Q: What chemical problem does this site on Host attachment protein, from Chloroflexota, pose for a nanobody?

A: It mixes needs. A strand offers backbone groups that want hydrogen bonds, greasy side chains want to be covered, and arginines on a neighbouring helix want negative charge or flat packing. A binder has to meet all three at once.

Q: Here are the sequences, numbered straight along each chain rather than by an antibody scheme.
The target, possibly one domain of the protein: MTRNVGLWIDHKNAYLVWLGENRIQVIPSNLTPRVRTGATRIGGLYNQGLDSELGHNDRYQHQLREYYENVIQAIREAERIFVMGPGEAKHEFEKALQKHKDLRGRLLKLEPADKMTQRQLVARVRQFFTQELAA
The starting nanobody: QVQLQESGGGSVQAGGSLRLSCVASGSSLNFIFMDWYRQAPGKQRELVAGIANNGVAEYGDFVKGRFTISRDNAKNTVYLQMDSLKPEDTAVYYCAAEYIINVLSPEKYWGHGTQVTVSS

Co-folded model of the target and the binder:
């Protein structure tokens, strides 16, 4: 009984396609909008030093960690995991997933993917796992 | 075995409305998508509307807000409310249902179709 899940994830939503359950699950991030200091913001290494800016980044990072942990909790029964997404969330999710030793090795692929319809998402997930079974 | 039974087709004058229903029966009825397709003589079958089991719907471009798909998972039924009907909507309308039992055998089922005729 191998449970396969495909995941499309960005900073707003995670869409989980559970093969065999014929189910699409949506996990919203519920992030508060991040305060930006304009175009002059330099990478995180050198923009520290303002208490209000540090407070907003801490809240945002905490919310992101909670979001990824919620997704990980939702997929922890999966034996095979396929992850897609358009931006940084898929990489951040992968890092969070690697901290869970019981889930190591279950992530089969991390793939760039722009926003797609739910039908397109299901089709891509089905295609991926069909190819994996044939291999 | 899955069977899909459409109802609600018929003849209506342009500007009228029809409500199509499709009831699924059999075993293993947890479909990920239930859809309506249509096919006019000499044309390719085209998606009219589809709805996932989480309630998210999609529509063919020609619908332009005139049709609404809905789904009752407890009754294994999908509906198509068709308003502002035009003669070009005349076609056989097919219910389809799709699920993935396993990665081994994705399956799609079709109904027998119901005729919709829109006269001017």
């Amino acid at each position: 009984m191998t449970r396969n899940v495909g995941l499309w994830i960005d900073h707003k939503n995670a869409y989980l396609v559970w093969l065999g359950e014929n189910r699409i699950q949506v996990i919203p991030s519920n992030l508060t909008p991040r305060v930006r200091t304009g175009a002059t913001r330099i990478g995180g290494l050198y923009n520290q030093g303002l208490d209000s800016e540090l407070g907003h980044n801490d809240r945002y990072q905490h919310q992101l960690r909670e979001y990824y942990e919620n997704v990980i909790q939702a997929i922890r029964e999966a034996e095979r995991i396929f992850v897609m997404g358009p931006g940084e969330a898929k990489h951040e999710f992968e890092k969070a997933l690697q901290k869970h030793k019981d889930l190591r090795g279950r992530l089969l692929k991390l793939e760039p993917a722009d926003k797609m319809t739910q039908r397109q998402l299901v089709a891509r997930v089905r295609q991926f796992f069909t190819q994996e079974l044939a291999a | 075995q899955v069977q899909l039974q459409e109802s609600g087709g018929g003849s209506v004058q342009a500007g009228g409305s029809l409500r199509l229903s499709c009831v699924a029966s059999g075993s293993s009825l947890n479909f990920i998508f239930m859809d309506w397709y249509r096919q006019a003589p000499g044309k390719q079958r085209e998606l009219v509307a589809g709805i996932a089991n989480n309630g998210v719907a999609e529509y063919g471009d020609f619908v332009k807000g005139r049709f609404t798909i809905s789904r009752d998972n407890a009754k294994n039924t999908v509906y198509l409310q068709m308003d502002s009907l035009k003669p070009e909507d005349t076609a056989v309308y097919y219910c389809a249902a799709e699920y993935i039992i396993n990665v081994l055998s994705p399956e799609k089922y079709w109904g027998h179709g119901t005729q919709v005729t829109v006269s001017s």
How does the starting design sit on the target?

A: In the model, its Ile32 and Phe33 (CDR1) cover the target's Ile24 and Val122. Asp35 (CDR1), Glu58 (CDR2) and Glu98 (CDR3) pair with the target's Arg119, and Glu98 also reaches Arg126. Asn53 (CDR2) and Ile100 (CDR3) hydrogen-bond to the target's Asn22. The structures are modelled, and every effect on binding given here comes from a computed judgement of the interface, not an experiment.

Q: Take N53R, E98L and I100V together. Asn53's side chain bonds to the backbone of the target's Asn22, Glu98 makes salt bridges with Arg119 and Arg126, and Ile100 bonds to Asn22 through its backbone while lying against Arg126. What happens?

A: Predicted affinity is much lower, so the starting design remains the working design. The model finds no binding arrangement it trusts, so new contacts can't be read. One likely factor is Arg53, which is far bulkier than Asn and lacks its compact amide.

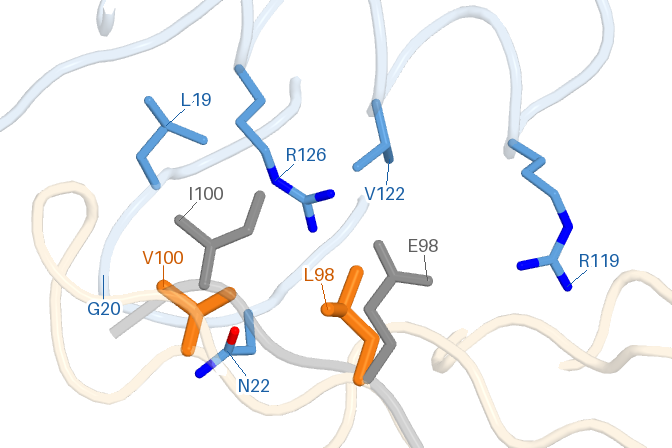
Close-up of I100V and E98L, old side chains gray, new ones orange and target residues blue, among them Asn22, Arg119 and Arg126, with the variant laid onto the earlier design's pose. Throughout, dashed lines are the polar contacts of just the one model drawn; the text goes by what most predictions agree on, which may be fewer bonds.

Q: Next, N54G, E98D, Y99H and I101D. Asn54 in CDR2 hydrogen-bonds to the target's Gln118, and Glu98 holds the two arginines. Tyr99 covers Asn22, and Ile101 only grazes Gly20 and Asn22. Does this combination help?

A: Yes, this is a better predicted binder, and all four mutations carry forward. Gly54 now just brushes the target's Ile24, Gln25 and Val26, Asp98 has no lasting contact, and His99 and Asp101 touch lightly. Meanwhile Ile32 and Asn53 both settle against Arg23, and Asn53 adds a backbone-to-backbone hydrogen bond with Ile24. Perhaps the small Gly54 lets CDR2 lie closer to the strand, though no single mutation can be credited.

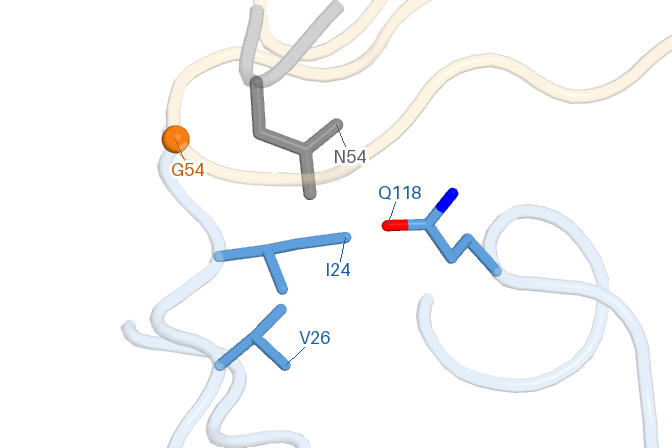
Close-up of N54G, with the target's Ile24, Val26 and Gln118.

Q: Now E58L with D101Y. In the working design, Glu58's side chain bonds to the backbone of the target's Gln118 and rests on Thr117 and Gln118, while Asp101 grazes Asn22. What does the pair do?

A: It is expected to be a weaker binder, and the working design stands. The nanobody is modelled in a different place, with Leu58 against the target's Arg106 and Leu108 and Tyr101 touching nothing steadily. Leu's side chain cannot hydrogen-bond, which may loosen the hold on Gln118.

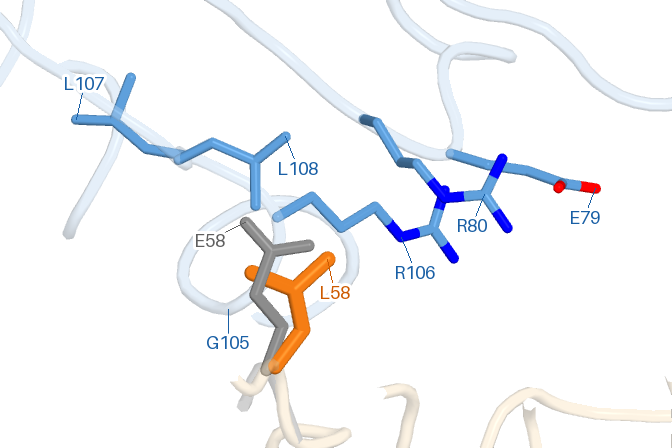
Close-up of E58L, with the target's Arg106 and Leu108 among the residues drawn and the old binder laid onto the new pose.

Q: What about F33Y, G54F, I100V and P106G? Phe33 covers the target's Gln118, Arg119 and Val122. Gly54 brushes the strand, Ile100 fills in against Leu19, Asn22 and Val122 while its backbone bonds to Asn22, and Pro106 (CDR3) sits on Arg126.

A: The four together are expected to hurt badly, and none is kept. No reliable pose emerges. A plausible problem is Phe54, a large ring where Gly has no side chain at all, but the other three changes can't be cleared.

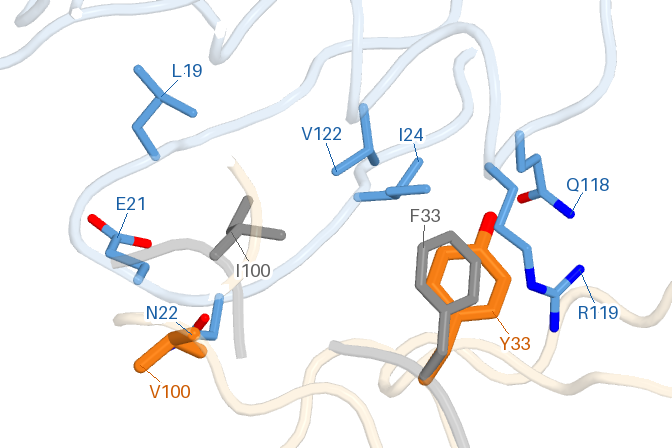
Close-up of I100V and F33Y, with the target's Leu19, Asn22, Arg119 and Val122 among the residues drawn and the variant laid onto the earlier design's pose.

Q: Consider I32T, P106E and K108D. Ile32 lies on the target's Asn22 and Arg23, Pro106 on Arg126, and Lys108 (CDR3) sits near Arg119, positive beside positive. Does reversing that charge pay off?

A: Not in this company: the design is a far poorer predicted binder, and the working design is unchanged. The modelled pose is too uncertain to show new contacts. Thr32 is smaller and more polar than Ile, so lost greasy cover may contribute. Whether K108D helps or harms by itself stays open.

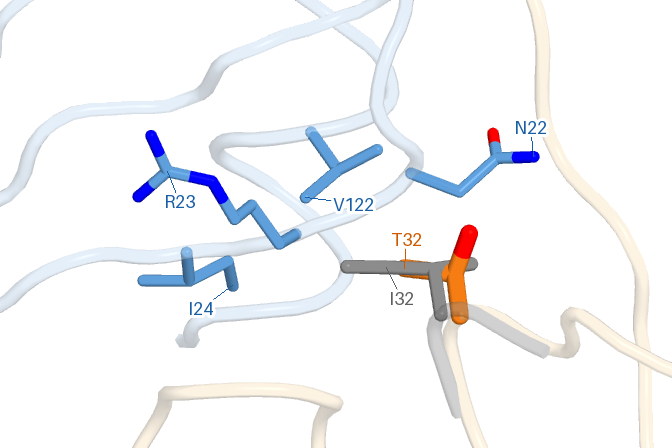
Close-up of I32T, with the target's Asn22, Arg23, Ile24 and Val122.

Q: Then I32A, G54Q, I100Q and N102W. Ile32 and Ile100 make the greasy contacts already described, Gly54 brushes the strand, and Asn102 (CDR3) grazes the target's Arg126.

A: Predicted affinity drops sharply, and the mutations are set aside. Again the model commits to no pose. Gln100 puts a polar group where Ile meets the target's Leu19 and Val122, a likely mismatch, and Ala32 gives up bulk as well.

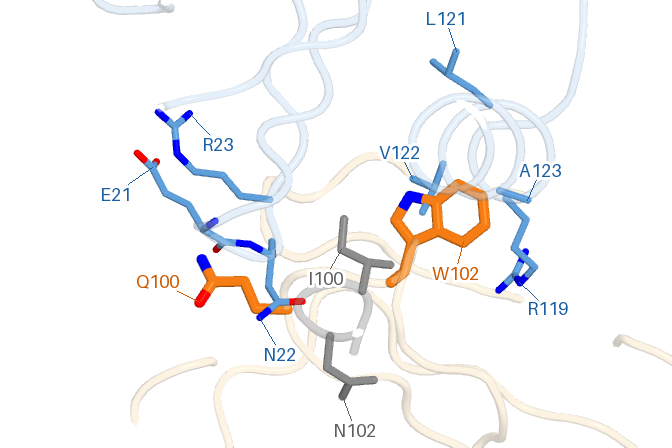
Close-up of I100Q and N102W, with the target's Asn22, Arg119 and Val122 among the residues drawn and the variant laid onto the earlier design's pose.

Q: How about I32D, D35W and G50E? Ile32 rests on Asn22 and Arg23, Asp35 forms a salt bridge with the target's Arg119, and Gly50 (CDR2) has no steady contact.

A: This is expected to be a much weaker binder, so nothing is adopted. The placement on the target can't be trusted. Trp35 carries no charge to pair with Arg119, which probably matters, though three changes arrive at once.

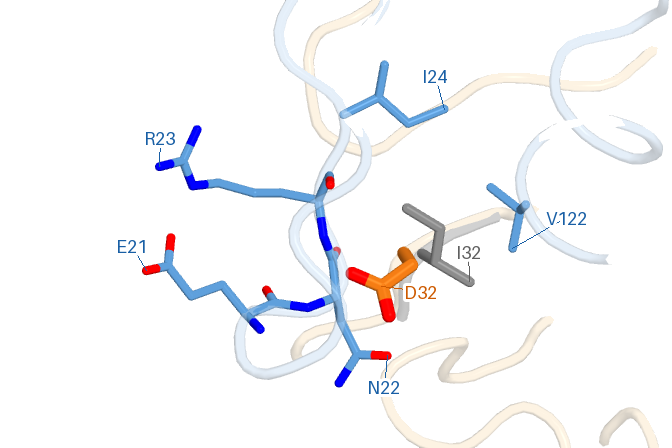
Close-up of I32D, with the target's Asn22, Arg23, Ile24 and Val122 among the residues drawn and the variant laid onto the earlier design's pose.

Q: Only two now, both in CDR2: G54R and V56Y. Gly54 skims the target's Ile24, Gln25 and Val26, and Val56 bonds to Gln118 through its backbone.

A: The pair is expected to hurt a great deal, and the working design keeps Gly54 and Val56. No dependable contacts can be read. Both new side chains are much larger than the old ones, so crowding against the strand is a reasonable guess.

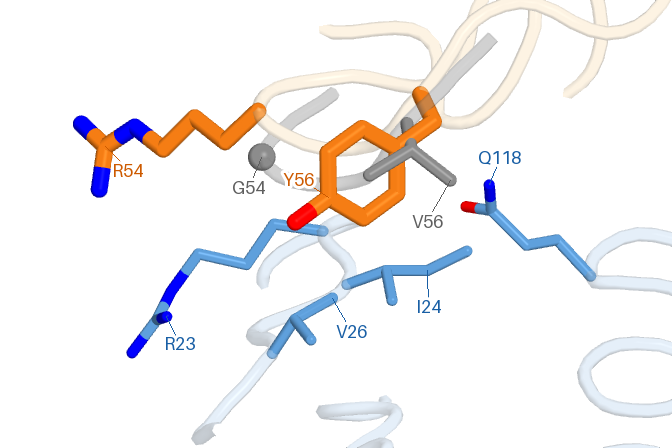
Close-up of V56Y and G54R, with the target's Arg23, Ile24, Val26 and Gln118.

Q: Next come I32V, N53E, G54L and K108T. Asn53 does the most here: its side chain bonds to the backbone of the target's Asn22, its backbone pairs with Ile24's, and it lies against Arg23. Ile32 covers Asn22 and Arg23, Gly54 skims the strand, and Lys108 is near Arg119.

A: Predicted affinity is far lower, and all four are dropped. The model offers no firm pose. Glu53 replaces Asn's neutral amide with a longer, charged group, a probable cost. Removing the positive charge at 108 doesn't rescue the group.

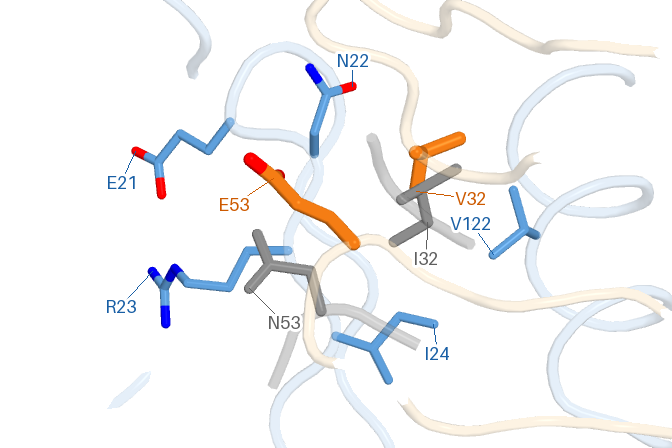
Close-up of I32V and N53E, with the target's Asn22, Arg23, Ile24 and Val122 among the residues drawn.

Q: Try F33E with G50Q. Phe33 spreads over the target's Gln118, Arg119 and Val122, and Gly50 touches nothing steadily. Could an acid near Arg119 be useful?

A: The prediction says otherwise: this is a far poorer predicted binder, and the working design holds. Its pose is unresolved. Glu33 could attract Arg119, but it gives up the aromatic surface that covers Val122, which may cost more. G50Q's share is unknown.

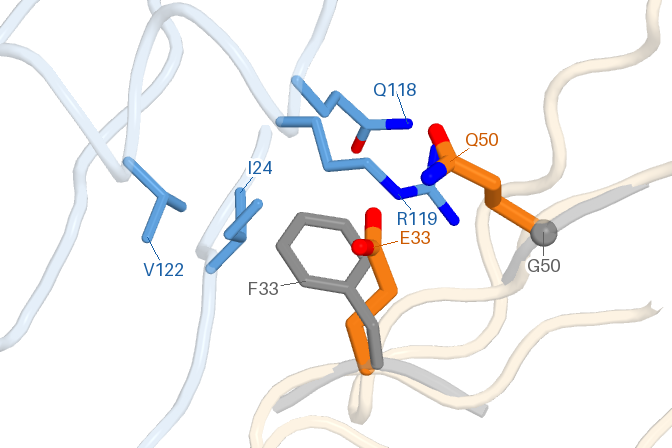
Close-up of F33E and G50Q, with the target's Ile24, Gln118, Arg119 and Val122 and the variant laid onto the earlier design's pose.

Q: And F31T, D35Q and D101H? Phe31 (CDR1) and Asp101 each graze the target's Asn22, while Asp35 pairs with Arg119.

A: Together they are expected to weaken binding severely, and none carries forward. Where the binder would sit is unclear. Gln35 is polar but neutral, so it can't replace the salt bridge to Arg119, the likeliest loss among the three.

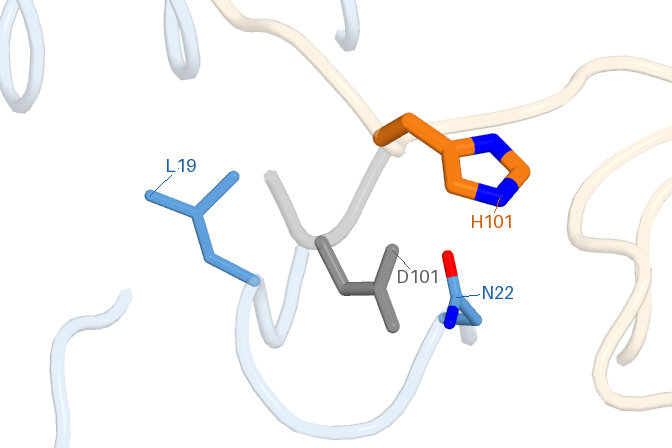
Close-up of D101H, with the target's Leu19 and Asn22 and the variant laid onto the earlier design's pose.

Q: F31M, I32T and D101N, then. Phe31 and Asp101 are light touches on Asn22, and Ile32 is the greasy contact on Asn22 and Arg23.

A: This design is a poorer predicted binder, though the model does place it, and the working design stays. Thr32 hydrogen-bonds to both the backbone and side chain of the target's Asn22 and touches Ile24. Met31 has no steady contact, and Asn101 still only grazes Asn22. Asn53 loses its contact with Arg23 and its backbone bond to Ile24, gaining a side-chain bond to Ile24's backbone. The new hydrogen bonds may not repay the lost greasy bulk at 32.

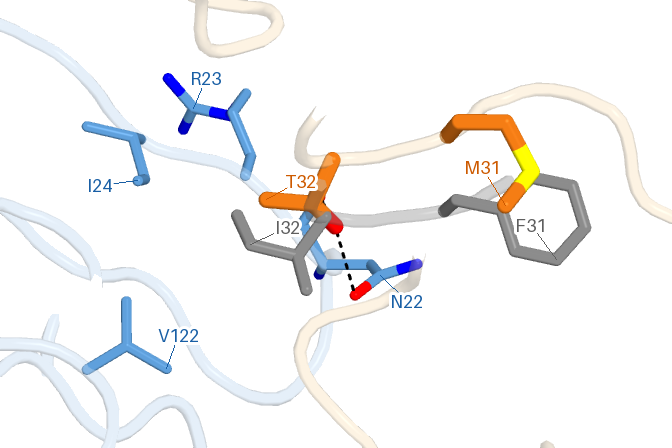
Close-up of I32T and F31M, with the target's Asn22, Arg23, Ile24 and Val122.

Q: What follows from N53T and V56H, again both in CDR2? Asn53 holds the target's Asn22, Arg23 and Ile24, and Val56's backbone bonds to Gln118.

A: Predicted affinity is much lower, and both are rejected. No trustworthy pose appears. Thr53 is shorter and has no amide, so it may not replace Asn's hydrogen bond, but V56H could be at fault too.

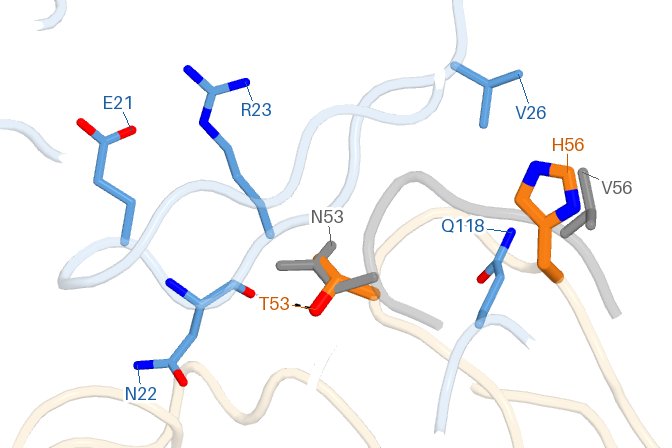
Close-up of N53T and V56H, with the target's Asn22, Arg23, Val26 and Gln118 among the residues drawn.

Q: Now three in CDR3: N102D, L104G and P106E. Asn102 grazes the target's Arg126, Leu104 has no steady contact, and Pro106 lies on Arg126.

A: The trio is expected to help, and it joins the working design. Glu106 forms a salt bridge with Arg126, Gly104 bonds to Arg126 through its backbone, and Asp102's backbone bonds to Asn4. His99 and the backbone of Ile32 also gain hydrogen bonds to Asn22, while Ile100 loses its contacts with Asn22's side and Val122. Negative charge opposite Arg126 is a likely part of the gain, though P106E sits in an earlier losing group, so it isn't a benefit in every setting.

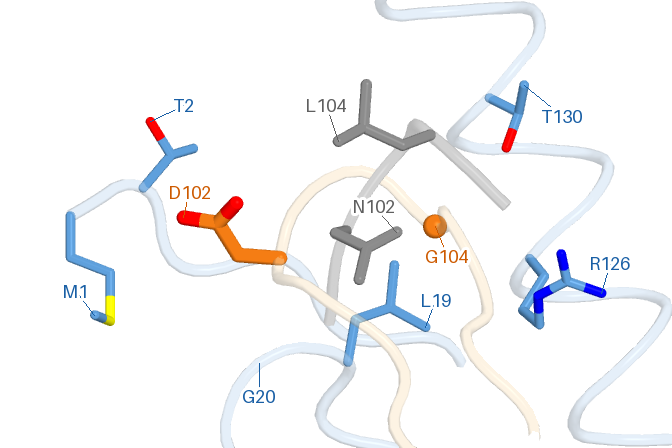
Close-up of N102D and L104G, with the target's Leu19, Gly20, Arg126 and Thr130 among the residues drawn and the old binder laid onto the new pose.

Q: To that, add L29F and E106D. Leu29 (CDR1) has no steady contact, and Glu106 has its new salt bridge with the target's Arg126. Does shortening the acid undo the gain?

A: No, the design is a better predicted binder still, and both mutations are kept. Yet Asp106 only grazes Arg126, without the salt bridge, and Phe29 touches nothing steadily. Ile100 settles on Asn22 again, while Asn30, Ile32 and His99 each lose a packing contact. These contacts don't explain the improvement.

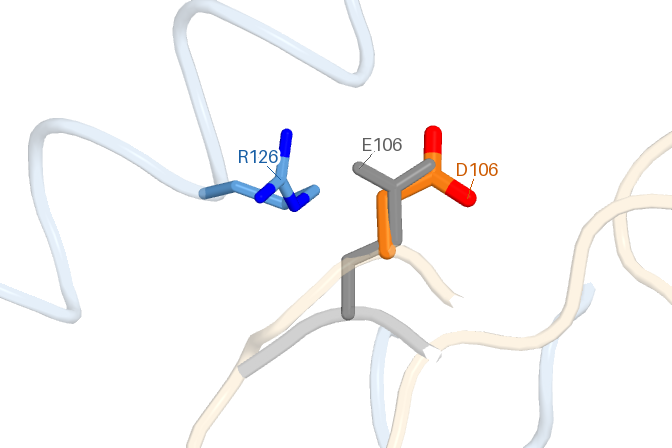
Close-up of E106D, with the target's Arg126.

Q: F33Y, N53R, G54F and E58M come next. Phe33 covers Gln118, Arg119 and Val122, Asn53 holds the strand, Gly54 brushes it, and Glu58's side chain bonds to the backbone of the target's Gln118.

A: They are expected to hurt heavily as a group, and the working design is unchanged. The model gives no settled pose. Met58, like Leu there, can't make Glu's hydrogen bond, and the bulk at 53 and 54 may add to the trouble.

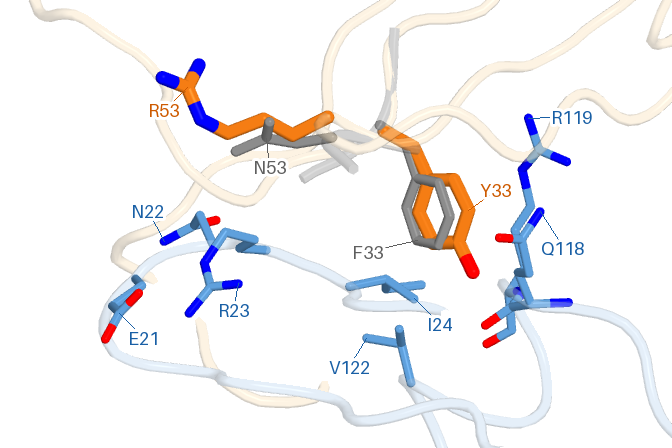
Close-up of F33Y and N53R, with the target's Asn22, Arg23, Arg119 and Val122 among the residues drawn and the variant laid onto the earlier design's pose.

Q: What of F33E, I100A and S105D? Phe33 is on the helix, Ile100 lies against the target's Leu19, Asn22 and Arg126 with a backbone bond to Asn22, and Ser105 (CDR3) grazes Arg126.

A: This is a far poorer predicted binder, and nothing is kept. Its contacts can't be read with confidence. Glu33 and Ala100 both strip away greasy surface, a likely shared cause. Asp105 adds an acid near Arg126 without saving the design.

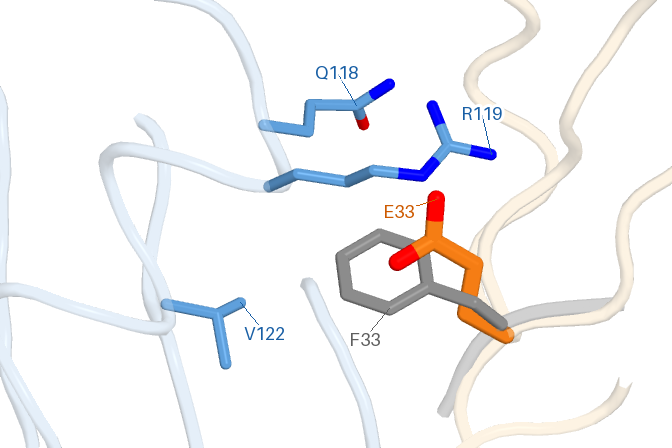
Close-up of F33E, with the target's Gln118, Arg119 and Val122 and the variant laid onto the earlier design's pose.

Q: And F31Y, G54D and H99T? Phe31 grazes Asn22, Gly54 skims Ile24, Gln25 and Val26, and His99's side chain hydrogen-bonds to the target's Asn22.

A: Predicted affinity falls steeply, and the working design stays as it is. The pose is again uncertain. Asp54 adds size and charge beside the strand where Gly has neither, which may be the trouble, but H99T also disturbs a direct contact.

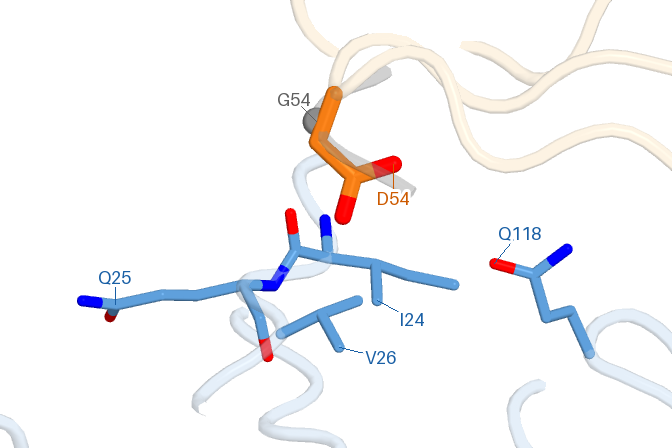
Close-up of G54D, with the target's Ile24, Gln25, Val26 and Gln118 and the variant laid onto the earlier design's pose.

Q: Which design is best overall, and how does it compare with the start?

A: The best is the one that adds L29F and E106D to the earlier gains. It is expected to be a far stronger binder than the starting design, with a confidently modelled interface.
Its sequence: QVQLQESGGGSVQAGGSLRLSCVASGSSFNFIFMDWYRQAPGKQRELVAGIANGGVAEYGDFVKGRFTISRDNAKNTVYLQMDSLKPEDTAVYYCAADHIDDVGSDEKYWGHGTQVTVSS

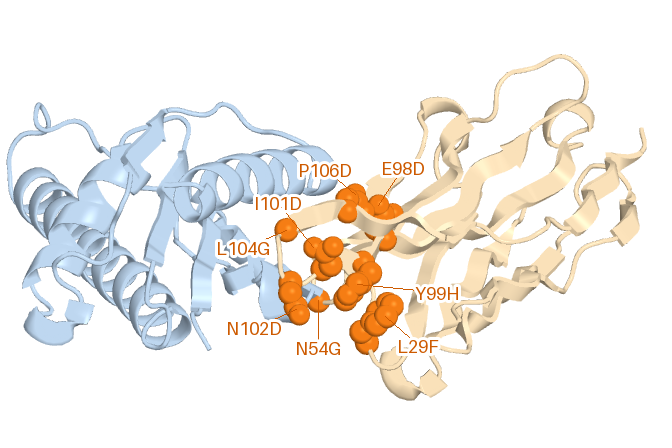
The whole final complex, target pale blue and binder pale orange, with side chains that differ from the start as orange spheres.

Q: So what does this target want from a binder?

A: The predictions favor greasy side chains at 32, 33 and 100: Ile32 and Phe33 against the target's Val122, and Ile100 against Leu19. Polar, charged or smaller replacements there appear only in losing groups. They also favor Asn53, whose amide and backbone hold the strand at Asn22 and Ile24; Arg, Glu and Thr all fail in company.

Keep acids at 35 and 58, one for Arg119's charge and the other for Gln118's backbone. At 54, Gly looks best, since every larger replacement tried on the working design falls in a losing group. Val56 is also worth leaving alone, as Tyr and His fare badly in combination.

CDR3 near Arg126 has more freedom. Gly104 and an acid at 106 belong to winning groups, but a lasting salt bridge at 106 isn't essential. Avoid bulk beside the strand and polar groups in the greasy patch. Because the mutations come in groups, these are leanings for each position, not proven rules.